Single-residue variants of an antibody Fv against a bacterial cupin domain

The target is a bacterial cupin domain with the sequence: MTVVRHADRRRTETPNAVMTTLASPTLGGSGHALWQVRMDPGAAGPEHRMTGEQLWTVVDGAATVEIEGDGPSELGPGDTVVLPAGRLRRIVADERAGLSALVTGPGDARAELSDGTDRGTPGWIA

The starting Fv, numbered sequentially along each chain, is: VH: QVQLVQSGAEVKKPGASVKVSCKAFGYTFTDKNIHWVRQAPGQGLEWVGKINPEDGLTNYAQKFQGRVTMTRDTSISTAYMELSRLRSDDTAVYYCARKGWIGDGLGIWGQGTMVTVSS VL: DIQMTQSPSSVSASVGDRVTIACRASESIDKALNWYQQRPGKAPQLLIYAASKLESGVPSRFSGSGSGTDFTLTINSLQPEDFATYYCQQNFELPLTFGGGTKLEIK

Predicted structure:
Amino acid sequence: MTVVRHADRRRTETPNAVMTTLASPTLGGSGHALWQVRMDPGAAGPEHRMTGEQLWTVVDGAATVEIEGDGPSELGPGDTVVLPAGRLRRIVADERAGLSALVTGPGDARAELSDGTDRGTPGWIA
Amino acid sequence: QVQLVQSGAEVKKPGASVKVSCKAFGYTFTDKNIHWVRQAPGQGLEWVGKINPEDGLTNYAQKFQGRVTMTRDTSISTAYMELSRLRSDDTAVYYCARKGWIGDGLGIWGQGTMVTVSS
Amino acid sequence: DIQMTQSPSSVSASVGDRVTIACRASESIDKALNWYQQRPGKAPQLLIYAASKLESGVPSRFSGSGSGTDFTLTINSLQPEDFATYYCQQNFELPLTFGGGTKLEIK
């Protein structure tokens, strides 16, 4: 059994988001990654695909999920979206409230941008 | 109309501090992050940092870490940037800015505040 | 940090000309690229966001293209009000970074 203490959480920041890793391969030795995301009001992530499935549960605020092959879907507090591996997606936070979410997926998942650039395993996942 | 209005020009000596204000009008202040960008005379634009007015969370460029403090007062819809231990190369126009209503670009800018640091 | 390189640093042109300005990122930034116009003594104004999308109220003679590392701002049929300095800015990761600027001058 491993406990990751609140004081040991890892933060990674981007222009529109703060990612707080709660557990991962390098934080607690888990094959699963678990992190919190907070996206700035009106923030949009890059269009990308992941090599692993992700689950996104909205805790507060709202978001629109744009995914290859489907129309956009709106998410509110308590909603969970299942994002399949390999499909291009973009997460867009609400223009007013932003987004607070809890996210999980494989700790070895890799990100690829729409232009084919391999970003490797994001720092908040690894 | 959406508007960011900044405090007036400041003249400071090396080693002093300056606090620039940015008052928001025409929107709900807590809805958008406030960014601070500076421009030395004849030079390009440099990002200093940002604050989320809802919870006060900040991010600073590494070169300002330890010298800059960004705060806000939601009761008067005002953001602040304080820069300490001033040096002559901190002489610049300091802008506050926020995103436009759509997209991630900085669509709304304050008028700028000239800060001059001279001995 | 992602470094943004603009070229040219200045360009002379006449009213009615077509001008292109290049911006290169040191690493892939997807389409997270903004363009700003700054007239002397004024704050920057957003022209283009997400590499190619025009900000509200921006004339259609402005256009942006590119993704990844190479981006272009094009101004078709220059007008007198277009003589200004132009900046690109990446919005992919913190810290936000700007290109060095391109000064567009009347010939």

All structures and binding outcomes described here are computational predictions, not measured results.

The first design carries light K31I in CDR-L1, where the lysine has no lasting contact with the target. It scores above the start and becomes the working design. The isoleucine only grazes target R90, so the benefit may come less from packing than from removing a positive charge near that arginine.

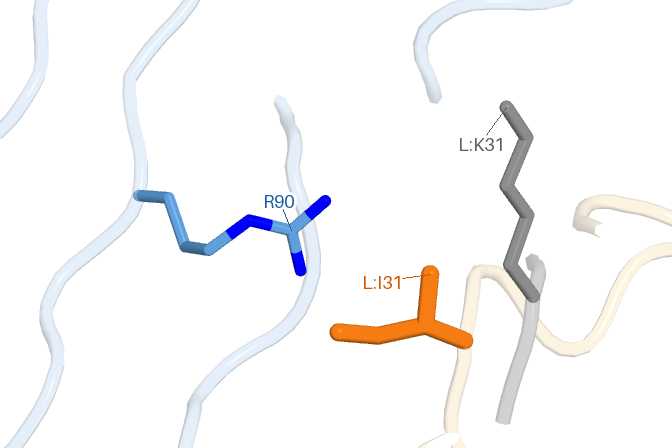
Light K31I beside target R90, with the old side chain in gray, the new one in orange and the target in blue. Throughout, dashed lines are the polar contacts of just the one model drawn; the description keeps to bonds found in a majority of the models.

Light A32H replaces the neighboring alanine, which also lacks a steady partner. The replacement is predicted to be advantageous and is carried forward. The histidine hydrogen bonds to target N16 and the backbone of target A44 and rests against target P46, while elsewhere heavy K32 gains a salt bridge to target D40. A polar ring probably suits this site because it reaches loop groups that a methyl group can neither touch nor bond to.

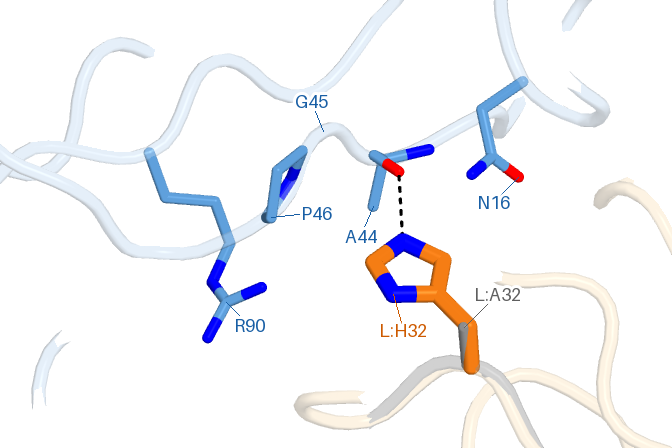
Light A32H with target N16, A44, G45, P46 and R90.

In the same loop, light E27V removes a glutamate that, in the working design, only brushes target R119. The model finds the replacement tolerated, without gain, and the glutamate stays. Valine makes no persistent contact, which suggests that the marginal interaction it displaces is worth little.

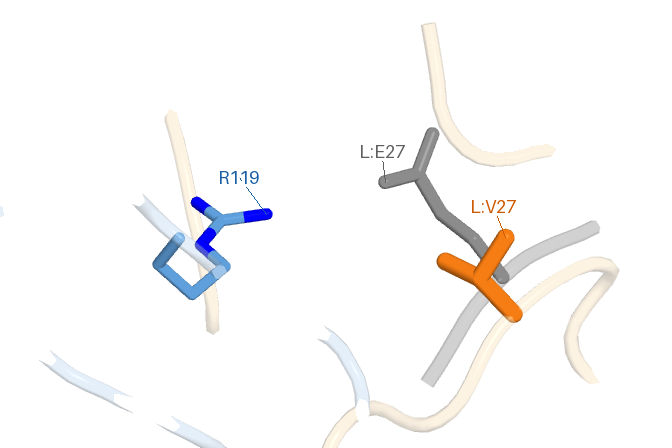
Light E27V near target R119.

Heavy I102V shortens a CDR-H3 isoleucine that lies against target E95. This design scores level with the working design, which is kept. Valine meets the same glutamate, so the extra carbon of isoleucine appears dispensable.

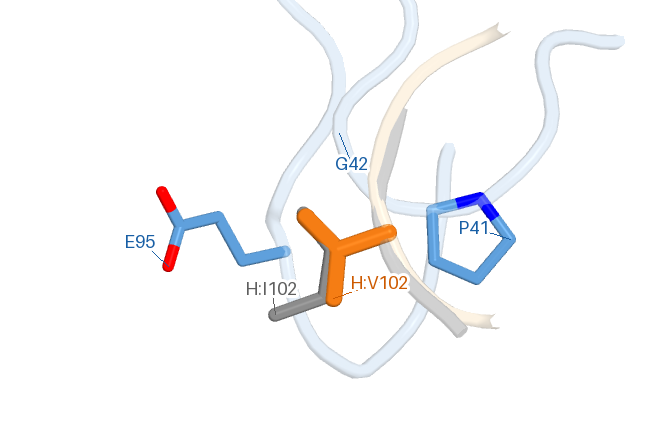
Heavy I102V with target P41, G42 and E95.

Light D30A replaces a CDR-L1 aspartate that forms a salt bridge with target R90, sits against target P46 and hydrogen bonds to the backbone of target E47, close to that residue's own negative charge. By the model, the variant is far less likely to bind, and it is set aside. The complex cannot be placed with confidence, so no contacts can be assigned to the alanine. The carboxylate probably anchors this loop, with bonds that outweigh any repulsion from target E47.

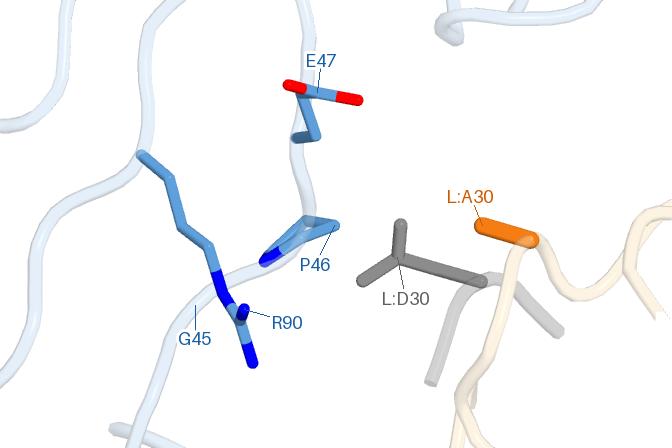
Light D30A with target G45, P46, E47 and R90.

The next design, light S28H, enlarges a CDR-L1 serine in faint contact with target L113 and D115. Predicted binding is essentially unchanged, and the serine is retained. Histidine lies more fully against both residues, but the added contact brings no evident advantage.

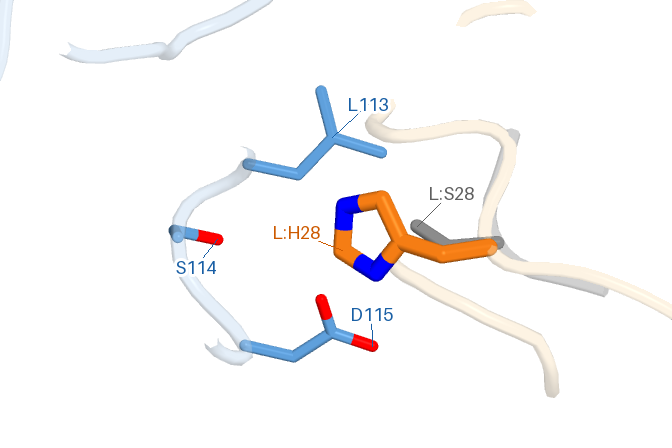
Light S28H beside target L113, S114 and D115.

Light H32D puts an aspartate in place of the histidine that engages target N16, A44 and P46. It scores far below the working design and is dropped. The Fv adopts a different pose, in which the aspartate forms salt bridges with target R11 and R38. A short, charged side chain presumably cannot reproduce the ring's packing and hydrogen bonds, and ion pairs made in another orientation do not appear to compensate.

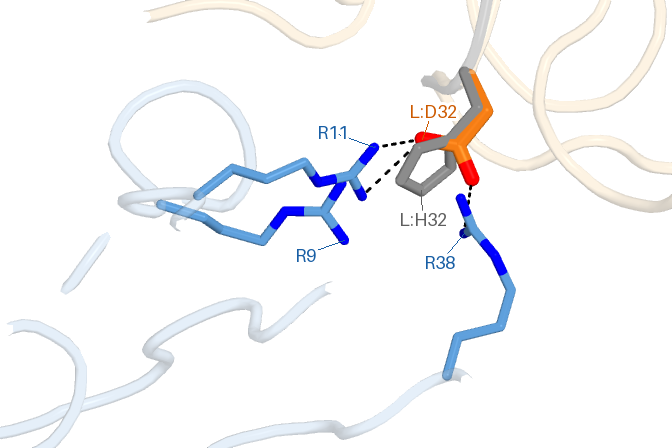
Light H32D, with the previous binder superimposed on the new pose, near target R9, R11 and R38.

In CDR-H2, heavy N52I replaces an asparagine that both contacts target E13 and hydrogen bonds to it. The result is a poorer predicted binder, so the asparagine remains. Isoleucine still lies against target E13 but cannot donate a hydrogen bond. That glutamate also loses its contact with heavy L57 and is no longer close to the like charge of heavy D55. The likely cost is a carboxylate deprived of a polar partner.

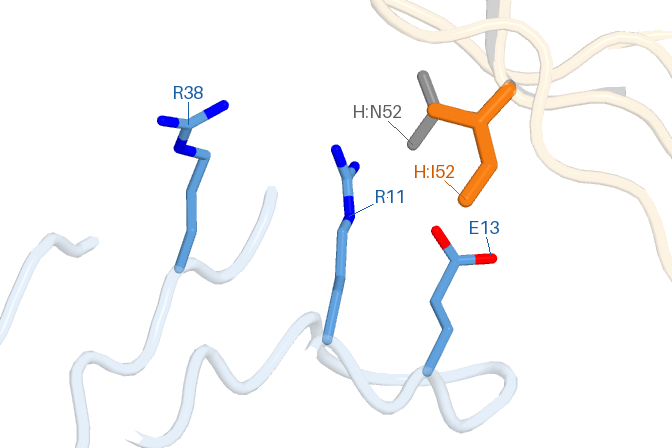
Heavy N52I with target R11, E13 and R38.

Heavy E54Y exchanges a CDR-H2 glutamate that forms salt bridges with target R11 and R38. The replacement is predicted to be damaging and is not kept. Tyrosine finds no stable contact, suggesting that these strand arginines are better met by a negative charge than by a neutral aromatic ring.

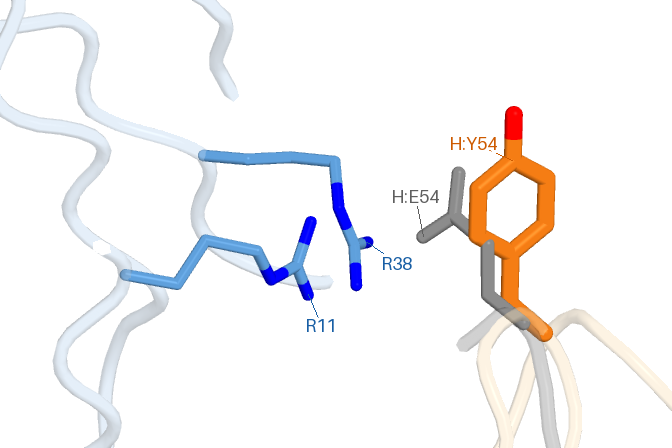
Heavy E54Y near target R11 and R38.

Heavy N52L returns to the asparagine that bonds to target E13. This design scores below the working design and is discarded. Leucine merely skims target R11, and heavy D55 again ceases to lie near target E13. Since isoleucine and leucine both fall short despite apparently easing that repulsion, the missing hydrogen bond is the simplest shared explanation.

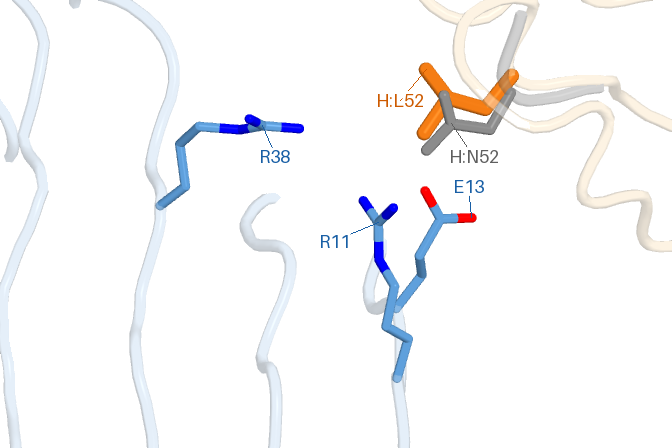
Heavy N52L with target R11, E13 and R38.

Heavy G103R adds a long side chain to a CDR-H3 glycine whose backbone hydrogen bonds to the backbone of target P41. The variant is a much poorer predicted binder, and glycine is retained. Arginine loses that bond and makes only glancing contact with the proline. Heavy K32 loses its salt bridge to target D40, heavy D104 parts from target N16, and heavy D55 is no longer near target E13. New contacts, of heavy I102 with target P41 and a hydrogen bond from light S28 to target D115, do not make up the difference. Glycine probably permits a close approach or a loop shape that arginine cannot.

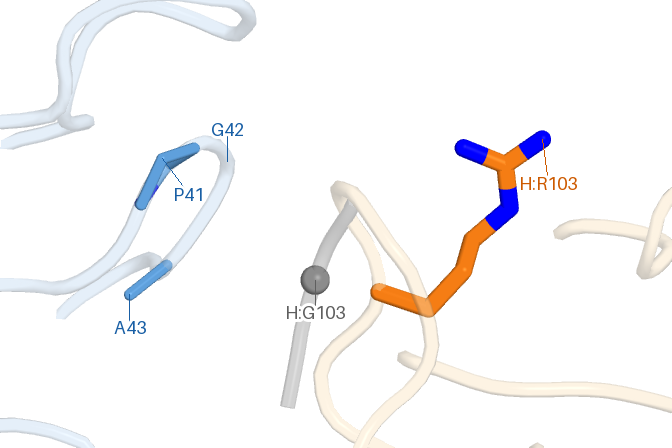
Heavy G103R with target P41, G42 and A43.

In CDR-L3, light L94Y replaces a leucine that rests on target P15. By the model this variant is more likely to bind, and it becomes the working design. Tyrosine keeps the proline contact and extends along target E13 and T14. Its broad, flat ring plausibly covers this end of the strand more completely than leucine does.

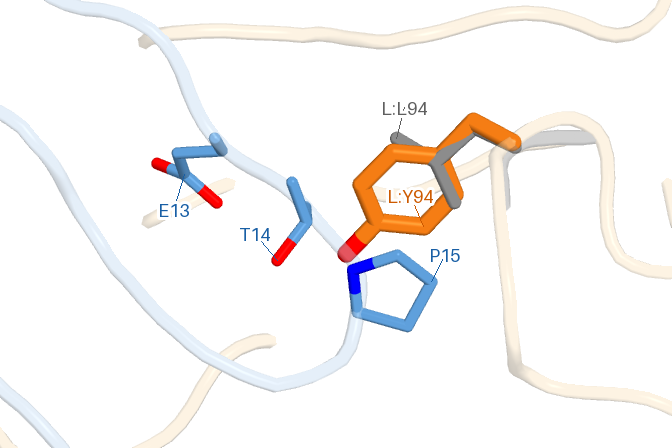
Light L94Y beside target E13, T14 and P15.

Heavy K50Y removes a CDR-H2 lysine that forms a salt bridge with target E13. It scores about the same as the working design, which keeps its lysine. Tyrosine lies against the glutamate and hydrogen bonds to it, while heavy N52 loses its packing there and heavy E54 loses its salt bridges to target R11 and R38. Gains and losses may cancel, which would mean that those salt bridges can be traded for other contacts.

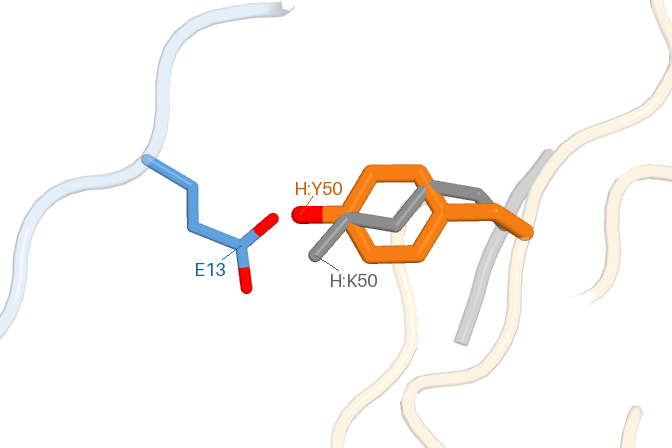
Heavy K50Y beside target E13.

Heavy D31N neutralizes a CDR-H1 aspartate at the fringe of contact with target D40. The replacement is predicted to be tolerated but offers no improvement, and it is not adopted. Asparagine is just as loosely engaged, and heavy D104 no longer sits near the like charge of target D40. The position seems too peripheral for its charge to matter much.

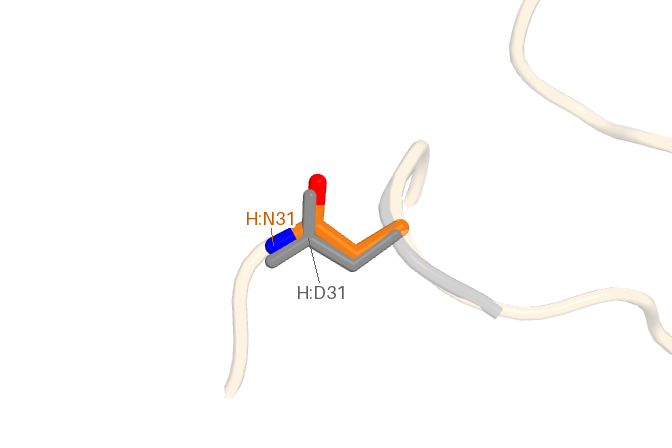
Heavy D31N, with no target residue near enough to be drawn.

The best design of the series combines light K31I, A32H and L94Y with an unchanged heavy chain. It scores far above the start, and its interface is modelled with confidence. Its sequence is: VH: QVQLVQSGAEVKKPGASVKVSCKAFGYTFTDKNIHWVRQAPGQGLEWVGKINPEDGLTNYAQKFQGRVTMTRDTSISTAYMELSRLRSDDTAVYYCARKGWIGDGLGIWGQGTMVTVSS VL: DIQMTQSPSSVSASVGDRVTIACRASESIDIHLNWYQQRPGKAPQLLIYAASKLESGVPSRFSGSGSGTDFTLTINSLQPEDFATYYCQQNFEYPLTFGGGTKLEIK

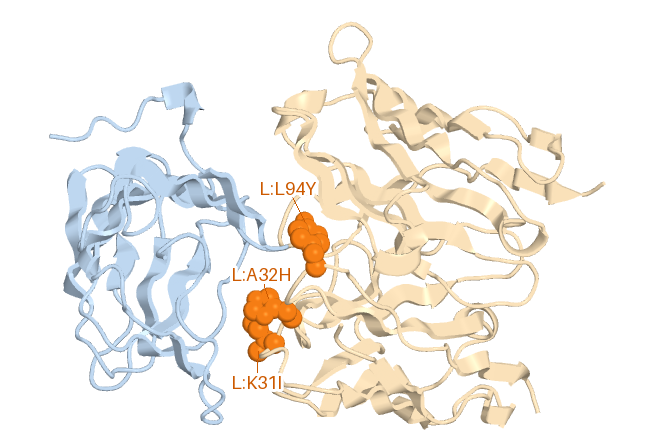
The whole final complex, with the target in pale blue, the binder in pale orange and the side chains that differ from the start as orange spheres.

The predictions favor a light chain fitted closely to the target loops around N16 and P46. This calls for an aspartate at light 30 to engage target R90 and the backbone of target E47, isoleucine rather than lysine at light 31, and a histidine at light 32 that both packs and hydrogen bonds. At light 94, an aromatic ring spanning target E13 to P15 is preferred to leucine. Light F92 and L96 add nonpolar contact with target P46 and P15 respectively, although neither is varied here.

On the heavy chain, the model favors hydrogen bond donors around target E13, with asparagine at position 52 and either lysine or tyrosine at 50. It also prefers an acid at heavy 54, facing target R11 and R38, and glycine at heavy 103, against the backbone of target P41. Light 27 and 28 and heavy 31 and 102 accept the replacements tried without benefit. Aliphatic side chains at heavy 52 and tyrosine at heavy 54 are best avoided, and the largest predicted losses come from removing the carboxylate at light 30, introducing one at light 32, or placing a bulky arginine at heavy 103.